Interviewer: What is the target, and where does the binder sit?

Designer: It is a ModE molybdate transport repressor domain-containing protein from Eubacteriales. The binder, a nanobody, sits on a mostly helical surface bordered by strands. Every structure and binding effect here is a prediction, and nothing is measured.

Interviewer: The target sequence is: MDYQIRVKLKQEQIFFGPGVARLLRGIEHTGSLQAAAAEMGMSYSKAWRILHTAERELGFLLVHRRAGGNGGGSSQMTDQGQAFLERYERFEREVNAVAERLFADCFDGFSGPPDLKKPETGSTDSP

The starting nanobody, numbered sequentially rather than by an antibody scheme, is: EVQLVESGGGLVQPGGSLRLSCAASGFTFSDYMMGWFRQAPGQEREFVALIATSPSDTDYEDSAKGRFTISRDNAKNTVYLQMNSLKPEDTGVYFCAAALEGGSNFLGFDYWGQGTQVTVSS

In silico complex, binder last:
């Protein structure tokens, strides 16, 4: 038996979570919103919208994009975006570390279901 | 001068259908993502649907999925929203919006229409 936690940030709405963080890291190493979205099995339209929502809620840009024509621009995280992403990732790590200790403690002595190797079919959540 | 002109709004009973159109001029339509937003009285504009320069690349808000279809005709510089199975909560002013795909360092919509009223009531 195991557990799963997804840490999402909200203001008026949920605007940042594991999906946004993964998309930003994808942009960092590919240089492209389209490529990062494709790595996640996400449409370009959806990737564009979730970044727009996050930037609107934060009040600053997460990503710079090169001005250009049809779909071929390059993308780079802003300094503010990098700093915010690092804060989120630290928060996520610390939450998971505490949860791991609590899970072990709360279920100590419980005889759970057999440990079977299962394929996880979870989808990537949007923020 | 850039113009986005919405049409096709009106009064319809619950369960009915409407087709919105947005005619665009003043920019290279095929380079732009197109979207539909709606605004109920006293509320902020909310996302409804988005279509990329590739017509098969679309996104919808959750309540619109399966009921609404966004499409575009680059030859006519027009984006459409087919709205089926309309509900009272779909009531609002529907705005067309355009953003240059792969464009500026700013993630936002460059142009907005004036809006067309959609009212769903018995």
């Amino acid at each position: 038996m195991d557990y799963q936690i997804r840490v999402k940030l909200k203001q008026e709405q949920i605007f940042f979570g594991p999906g946004v963080a993964r998309l930003l890291r994808g942009i960092e190493h590919t240089g492209s919103l389209q490529a990062a979205a494709a790595e996640m099995g996400m449409s370009y339209s959806k990737a564009w919208r979730i970044l727009h929502t996050a930037e609107r809620e934060l009040g600053f840009l997460l990503v710079h994009r090169r001005a250009g024509g049809n779909g071929g621009g390059s993308s780079q995280m802003t300094d503010q975006g990098q700093a915010f992403l690092e804060r989120y990732e630290r928060f996520e790590r610390e939450v998971n570390a505490v949860a791991e200790r609590l899970f072990a403690d709360c279920f100590d002595g419980f005889s759970g279901p057999p440990d079977l190797k299962k394929p996880e079919t979870g989808s990537t959540d949007s923020p | 001068e850039v113009q986005l002109v919405e049409s096709g709004g009106g009064l319809v009973q619950p369960g009915g259908s409407l087709r919105l159109s947005c005619a665009a001029s003043g920019f290279t339509f095929s380079d732009y993502m197109m979207g539909w937003f709606r605004q109920a009285p006293g509320q902020e504009r909310e996302f409804v649907a988005l279509i990329a320069t590739s017509p098969s690349d679309t996104d919808y808000e959750d309540s619109a999925k399966g009921r609404f279809t966004i499409s575009r005709d680059n030859a006519k510089n027009t984006v459409y929203l087919q709205m089926n199975s309309l509900k009272p909560e779909d009531t609002g002013v529907y705005f067309c919006a355009a953003a240059l795909e792969g464009g500026s360092n700013f993630l936002g919509f460059d142009y907005w229409g004036q809006g067309t009223q959609v009212t769903v009531s018995s």

What does the nanobody replacement G103Q do?

Designer: It is predicted to be tolerated, with no real change, so the baseline, our best design so far, stays. In CDR3, glycine grazes target Arg65, and glutamine only brushes target Tyr44, Arg65 and Gly72.

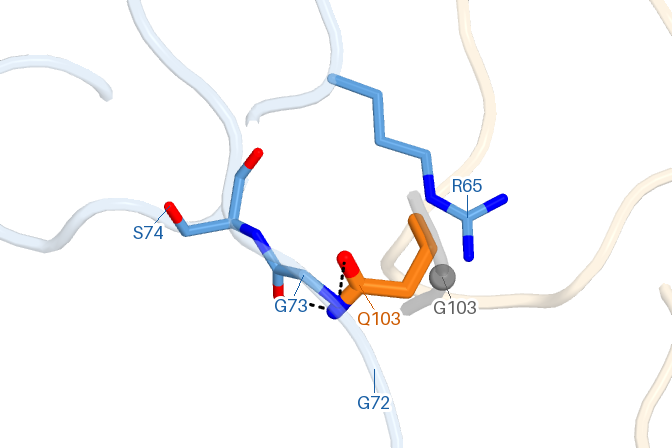
G103Q near target Arg65 and Gly72, with the old binder laid onto the new pose, the old side chain gray, the new orange and target residues blue. Dashes in these pictures mark polar contacts in a single prediction; the text counts only contacts that most of the models share.

Interviewer: How about L50F, in CDR2?

Designer: That mutant is expected to be a weaker binder. Leucine rests against target Ser45 and Trp48, while phenylalanine leaves the nanobody without a reliable placement. The ring may be too bulky there.

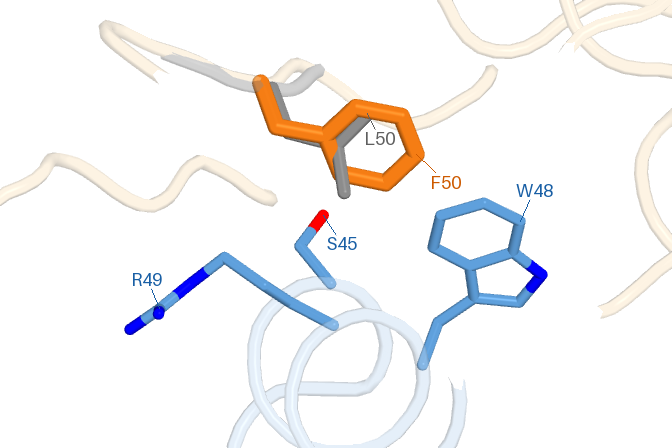
L50F with target Ser45, Trp48 and Arg49.

Interviewer: And L50V?

Designer: It is computed to be favorable and becomes the baseline. Valine meets the same target residues, Ser45 and Trp48, so the contacts alone don't explain the gain. Perhaps a shorter hydrophobic side chain fits more comfortably.

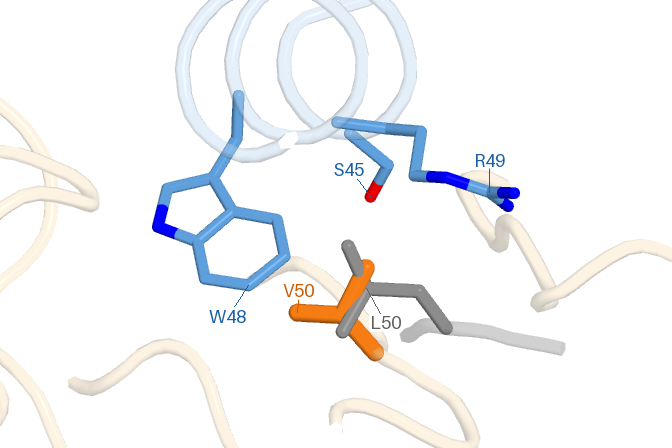
L50V with target Ser45, Trp48 and Arg49.

Interviewer: What happens with S104Y?

Designer: The effect is computed to be neutral, so serine stays. This CDR3 serine only skims target Arg65. Tyrosine lies against target Leu33, Trp48, Leu51, Glu55 and Val63, and hydrogen-bonds to Glu55 and the His52 backbone. Binder Leu100 also reaches target Gly71. A broader interface need not mean better predicted binding.

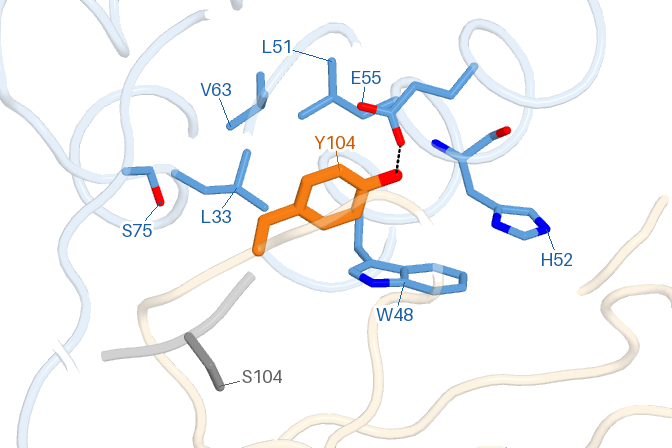
S104Y with target Leu33, Trp48, His52 and Glu55, the old binder laid onto the new pose.

Interviewer: What about S104E+F106L?

Designer: The pair is predicted to be advantageous, and both replacements carry forward. Glutamate, like serine, only grazes target Arg65. Nearby in CDR3, phenylalanine sits against target Leu33 and Trp48, whereas leucine contacts Leu33, Val63, His64 and Arg65, keeping the backbone hydrogen bond to Trp48. Leucine may suit the strand edge better, but neither replacement can be credited alone.

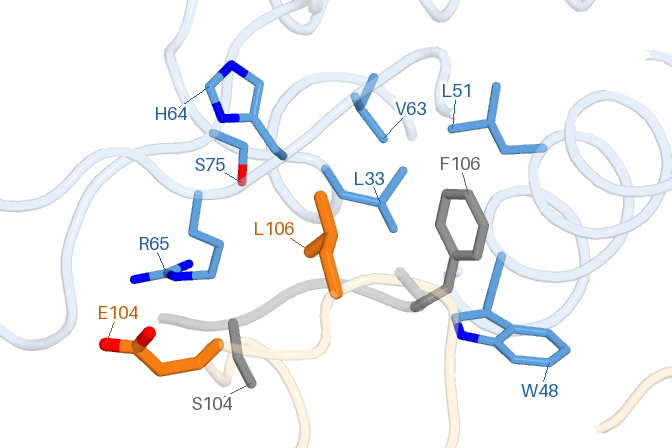
S104E+F106L with target Leu33, Trp48, Val63 and Arg65.

Interviewer: How does F109S fare?

Designer: It is predicted to be severely damaging. This CDR3 phenylalanine leans on target Trp48, and serine makes no lasting contact. Binder Leu107 also loses Trp48, and binder Leu106 loses target Leu33 and Val63, although binder Gly102 gains a backbone hydrogen bond to target Tyr44. The ring probably supports the loop's whole hydrophobic face.

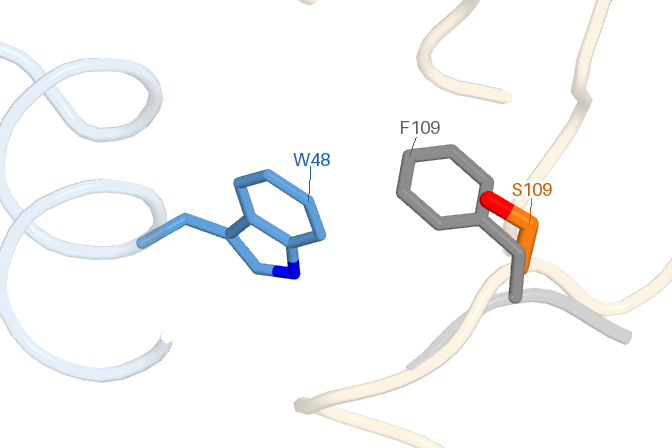
F109S with target Trp48.

Interviewer: And D57N+F109V?

Designer: This mutant is expected to be a far weaker binder. In CDR2, Asp57 hydrogen-bonds to target Ser43 and Ser45 and to the backbone of Tyr44 and Ser45, while binder Phe109 covers target Trp48. With both the charge and the ring removed, no dependable bound arrangement emerges, and the blame cannot be divided.

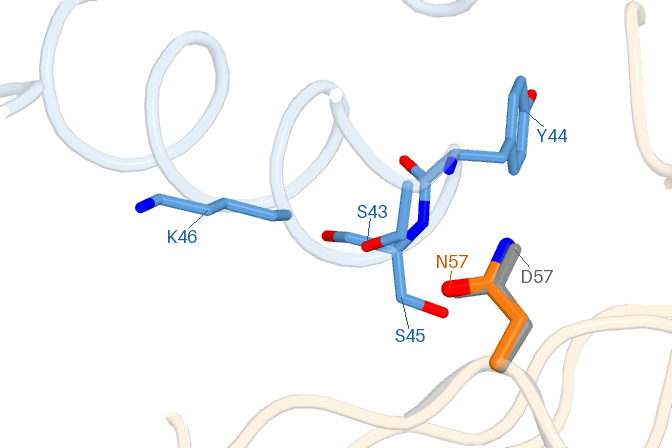
D57N with target Ser43, Tyr44 and Ser45, the mutant laid onto the earlier design's pose.

Interviewer: What does L107R do?

Designer: It is computed to be unfavorable. This CDR3 leucine nestles among target Trp48, Leu51, Glu55 and Val63, with a backbone hydrogen bond to His52. Arginine contacts only target Glu55 and Leu61. Binder Leu106 loses target Leu33, though the bond from binder Gly102 to target Tyr44 appears. A long, charged side chain seems ill suited to this largely hydrophobic patch.

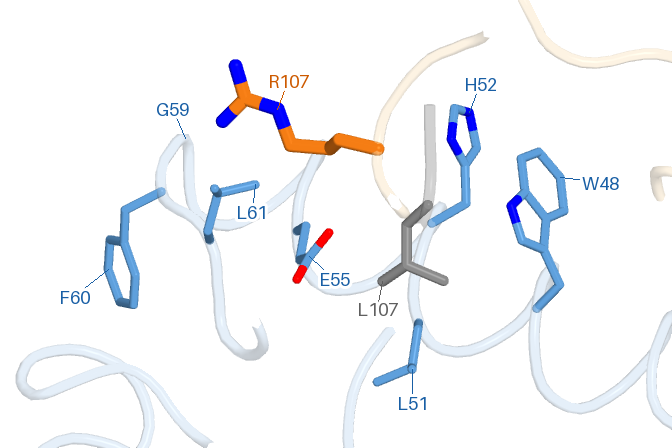
L107R with target Trp48, Leu51, Glu55 and Leu61.

Interviewer: What about D57L?

Designer: Leucine there is predicted to be highly damaging, and the nanobody's position becomes uncertain. It resembles aspartate in shape, but its side chain cannot hydrogen-bond to target Ser43, Tyr44 or Ser45. These lie at the start of a helix, where exposed backbone amides probably welcome a carboxylate.

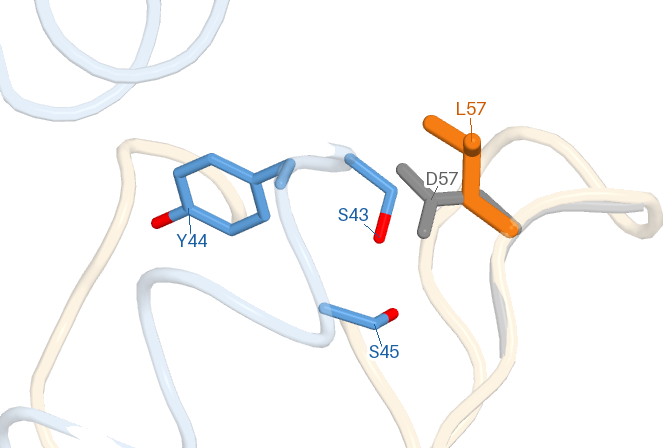
D57L with target Ser43, Tyr44 and Ser45, the mutant laid onto the earlier design's pose.

Interviewer: How does A52Q+L106M turn out?

Designer: It is computed to be strongly unfavorable. In the baseline, CDR2's Ala52 makes a backbone hydrogen bond to target Ser45, and binder Leu106 fits against target Leu33, Val63, His64 and Arg65. The mutant cannot be placed with confidence. Either longer side chain might crowd the interface.

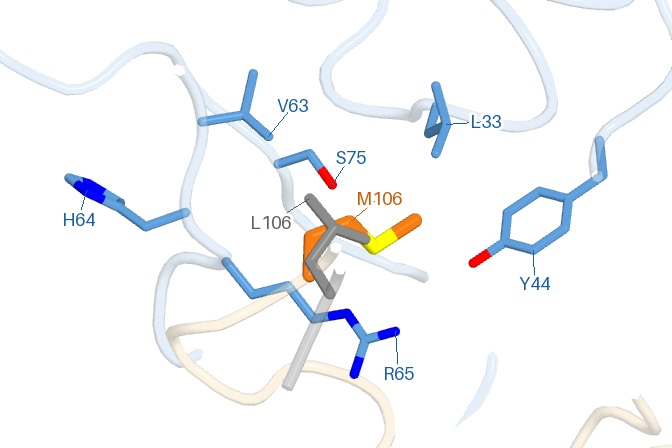
L106M with target Leu33, Val63, His64 and Arg65.

Interviewer: And G103D?

Designer: A much weaker binder is expected. Glycine now makes a backbone hydrogen bond to target Arg65, and aspartate yields no trustworthy complex despite that nearby positive charge. Glutamine is tolerated in the starting design, so size alone seems an insufficient explanation. The charge or the altered loop may matter.

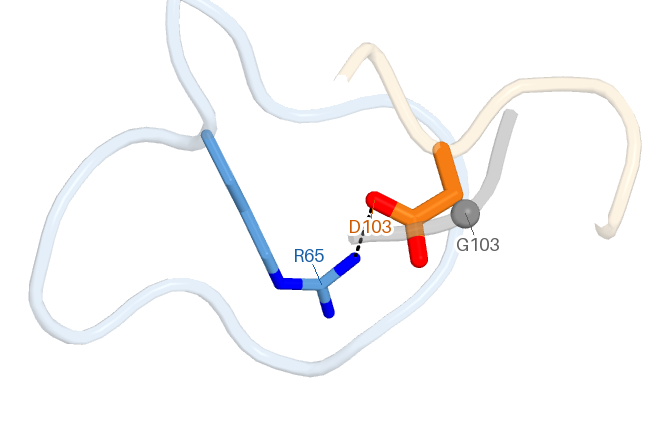
G103D with target Arg65.

Interviewer: What comes of L107F?

Designer: It is predicted to be very damaging. Phenylalanine keeps the backbone bond to target His52 and the contact with Glu55, but trades Trp48, Leu51 and Val63 for Leu61. Binder Leu106 loses target Leu33 and Arg65, while binder Gly102 gains its bond to target Tyr44. Arginine shifts similarly, suggesting that this spot needs leucine's shape as well as its hydrophobicity.

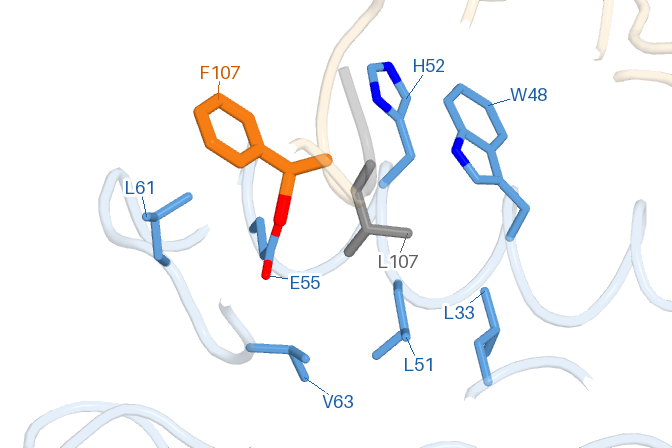
L107F with target Trp48, Leu51, His52, Glu55 and Leu61.

Interviewer: How about D57S+E101S?

Designer: Together they are computed to be highly unfavorable. Binder Asp57 bonds to target Ser43 through Ser45, while CDR3's Glu101 hydrogen-bonds to target Gln34 and lies against Tyr44. The serines give no convincing placement. They may be too short to reach those partners, though their separate effects are unknown.

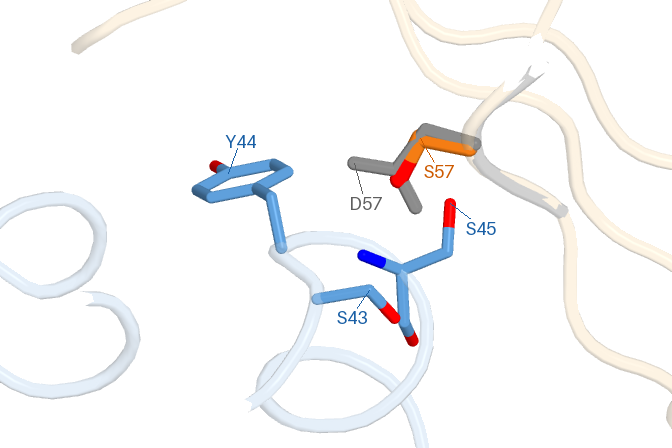
D57S with target Ser43, Tyr44 and Ser45, the mutant laid onto the earlier design's pose.

Interviewer: What does V50M do?

Designer: That mutant is expected to be a far weaker binder. Methionine touches target Ser45 and Trp48 just as valine does, so the contacts offer no explanation. Considering leucine and phenylalanine too, I infer that space here is tight.

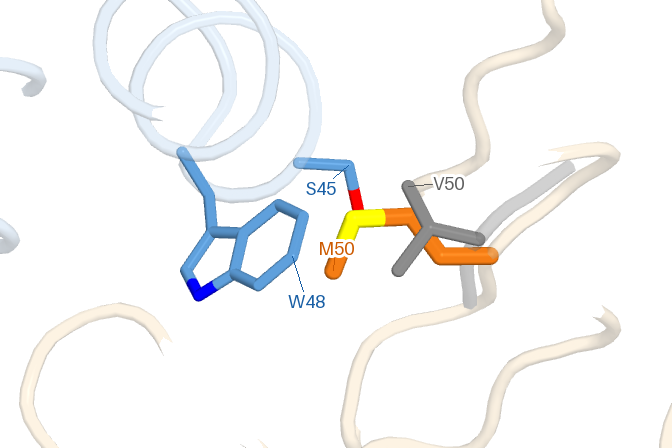
V50M with target Ser45 and Trp48.

Interviewer: And L106F+L107G?

Designer: The combination is predicted to be severely damaging. The leucines span a target patch that includes Leu33, Trp48, Leu51 and Val63, and without them the binding arrangement is unresolved. Earlier baselines accommodate Phe106, which casts suspicion on glycine's missing side chain, but that replacement is not isolated.

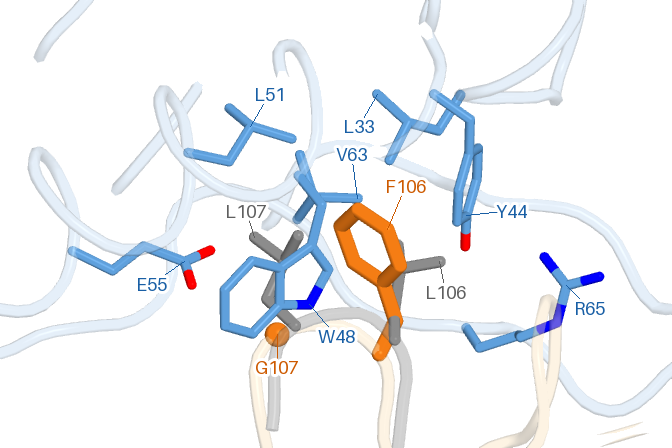
L106F+L107G with target Leu33, Trp48, Leu51 and Val63.

Interviewer: What about E101Q?

Designer: It is expected to be a stronger binder and becomes the baseline. Glutamine stays against target Tyr44 but drops the hydrogen bond to Gln34, while binder Gly102 gains a backbone bond to Tyr44. That bond also appears in unfavorable mutants, so it is unlikely to be the whole reason. A neutral amide may cost less to bury beside the ring.

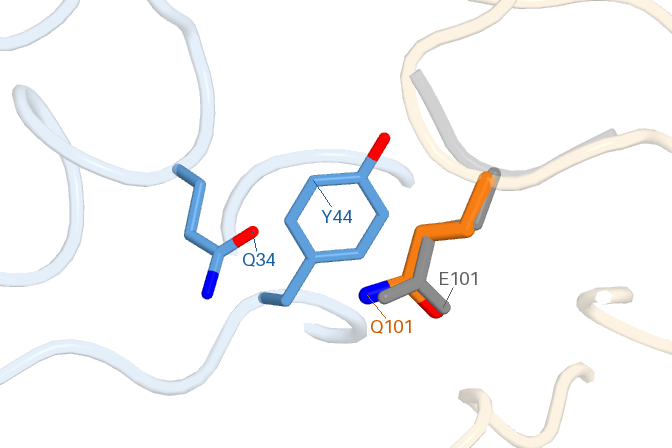
E101Q with target Gln34 and Tyr44.

Interviewer: Which design is best overall?

Designer: L50V+E101Q+S104E+F106L, which is expected to be a far stronger binder than the start and has a confidently modelled interface. Its sequence is: EVQLVESGGGLVQPGGSLRLSCAASGFTFSDYMMGWFRQAPGQEREFVAVIATSPSDTDYEDSAKGRFTISRDNAKNTVYLQMNSLKPEDTGVYFCAAALQGGENLLGFDYWGQGTQVTVSS

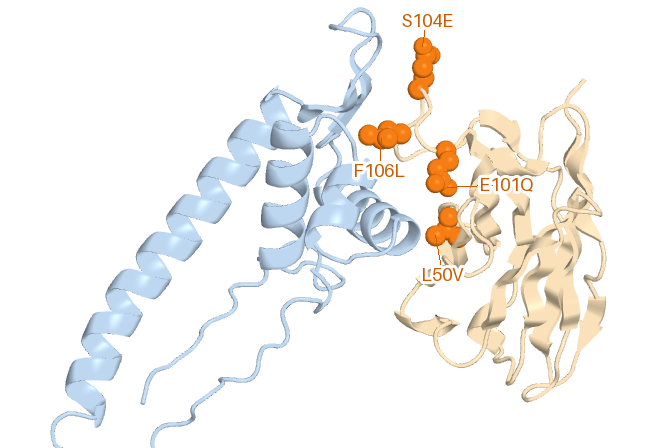
The final complex, with the target pale blue, the binder pale orange and side chains that differ from the start as orange spheres.

Interviewer: So what does this target want from a binder?

Designer: The predictions favor a closely fitted hydrophobic surround for target Trp48. On the binder, that means a small valine at 50, leucine at 107 and phenylalanine at 109, alongside the unvaried Met33 and Phe47. Binder Leu106, introduced with Glu104, extends the patch toward target Val63 and Arg65.

Among polar contacts, they favor binder Asp57 bonding to the helix start at target Tyr44 and Ser45, and a neutral glutamine at 101 against Tyr44. Binder Asp59 forms a salt bridge with target Arg49, though its importance is untested.

They disfavor larger side chains at binder position 50, aspartate at 103, arginine or phenylalanine at 107, and loss of the hydrogen bonds at 57 or the ring at 109.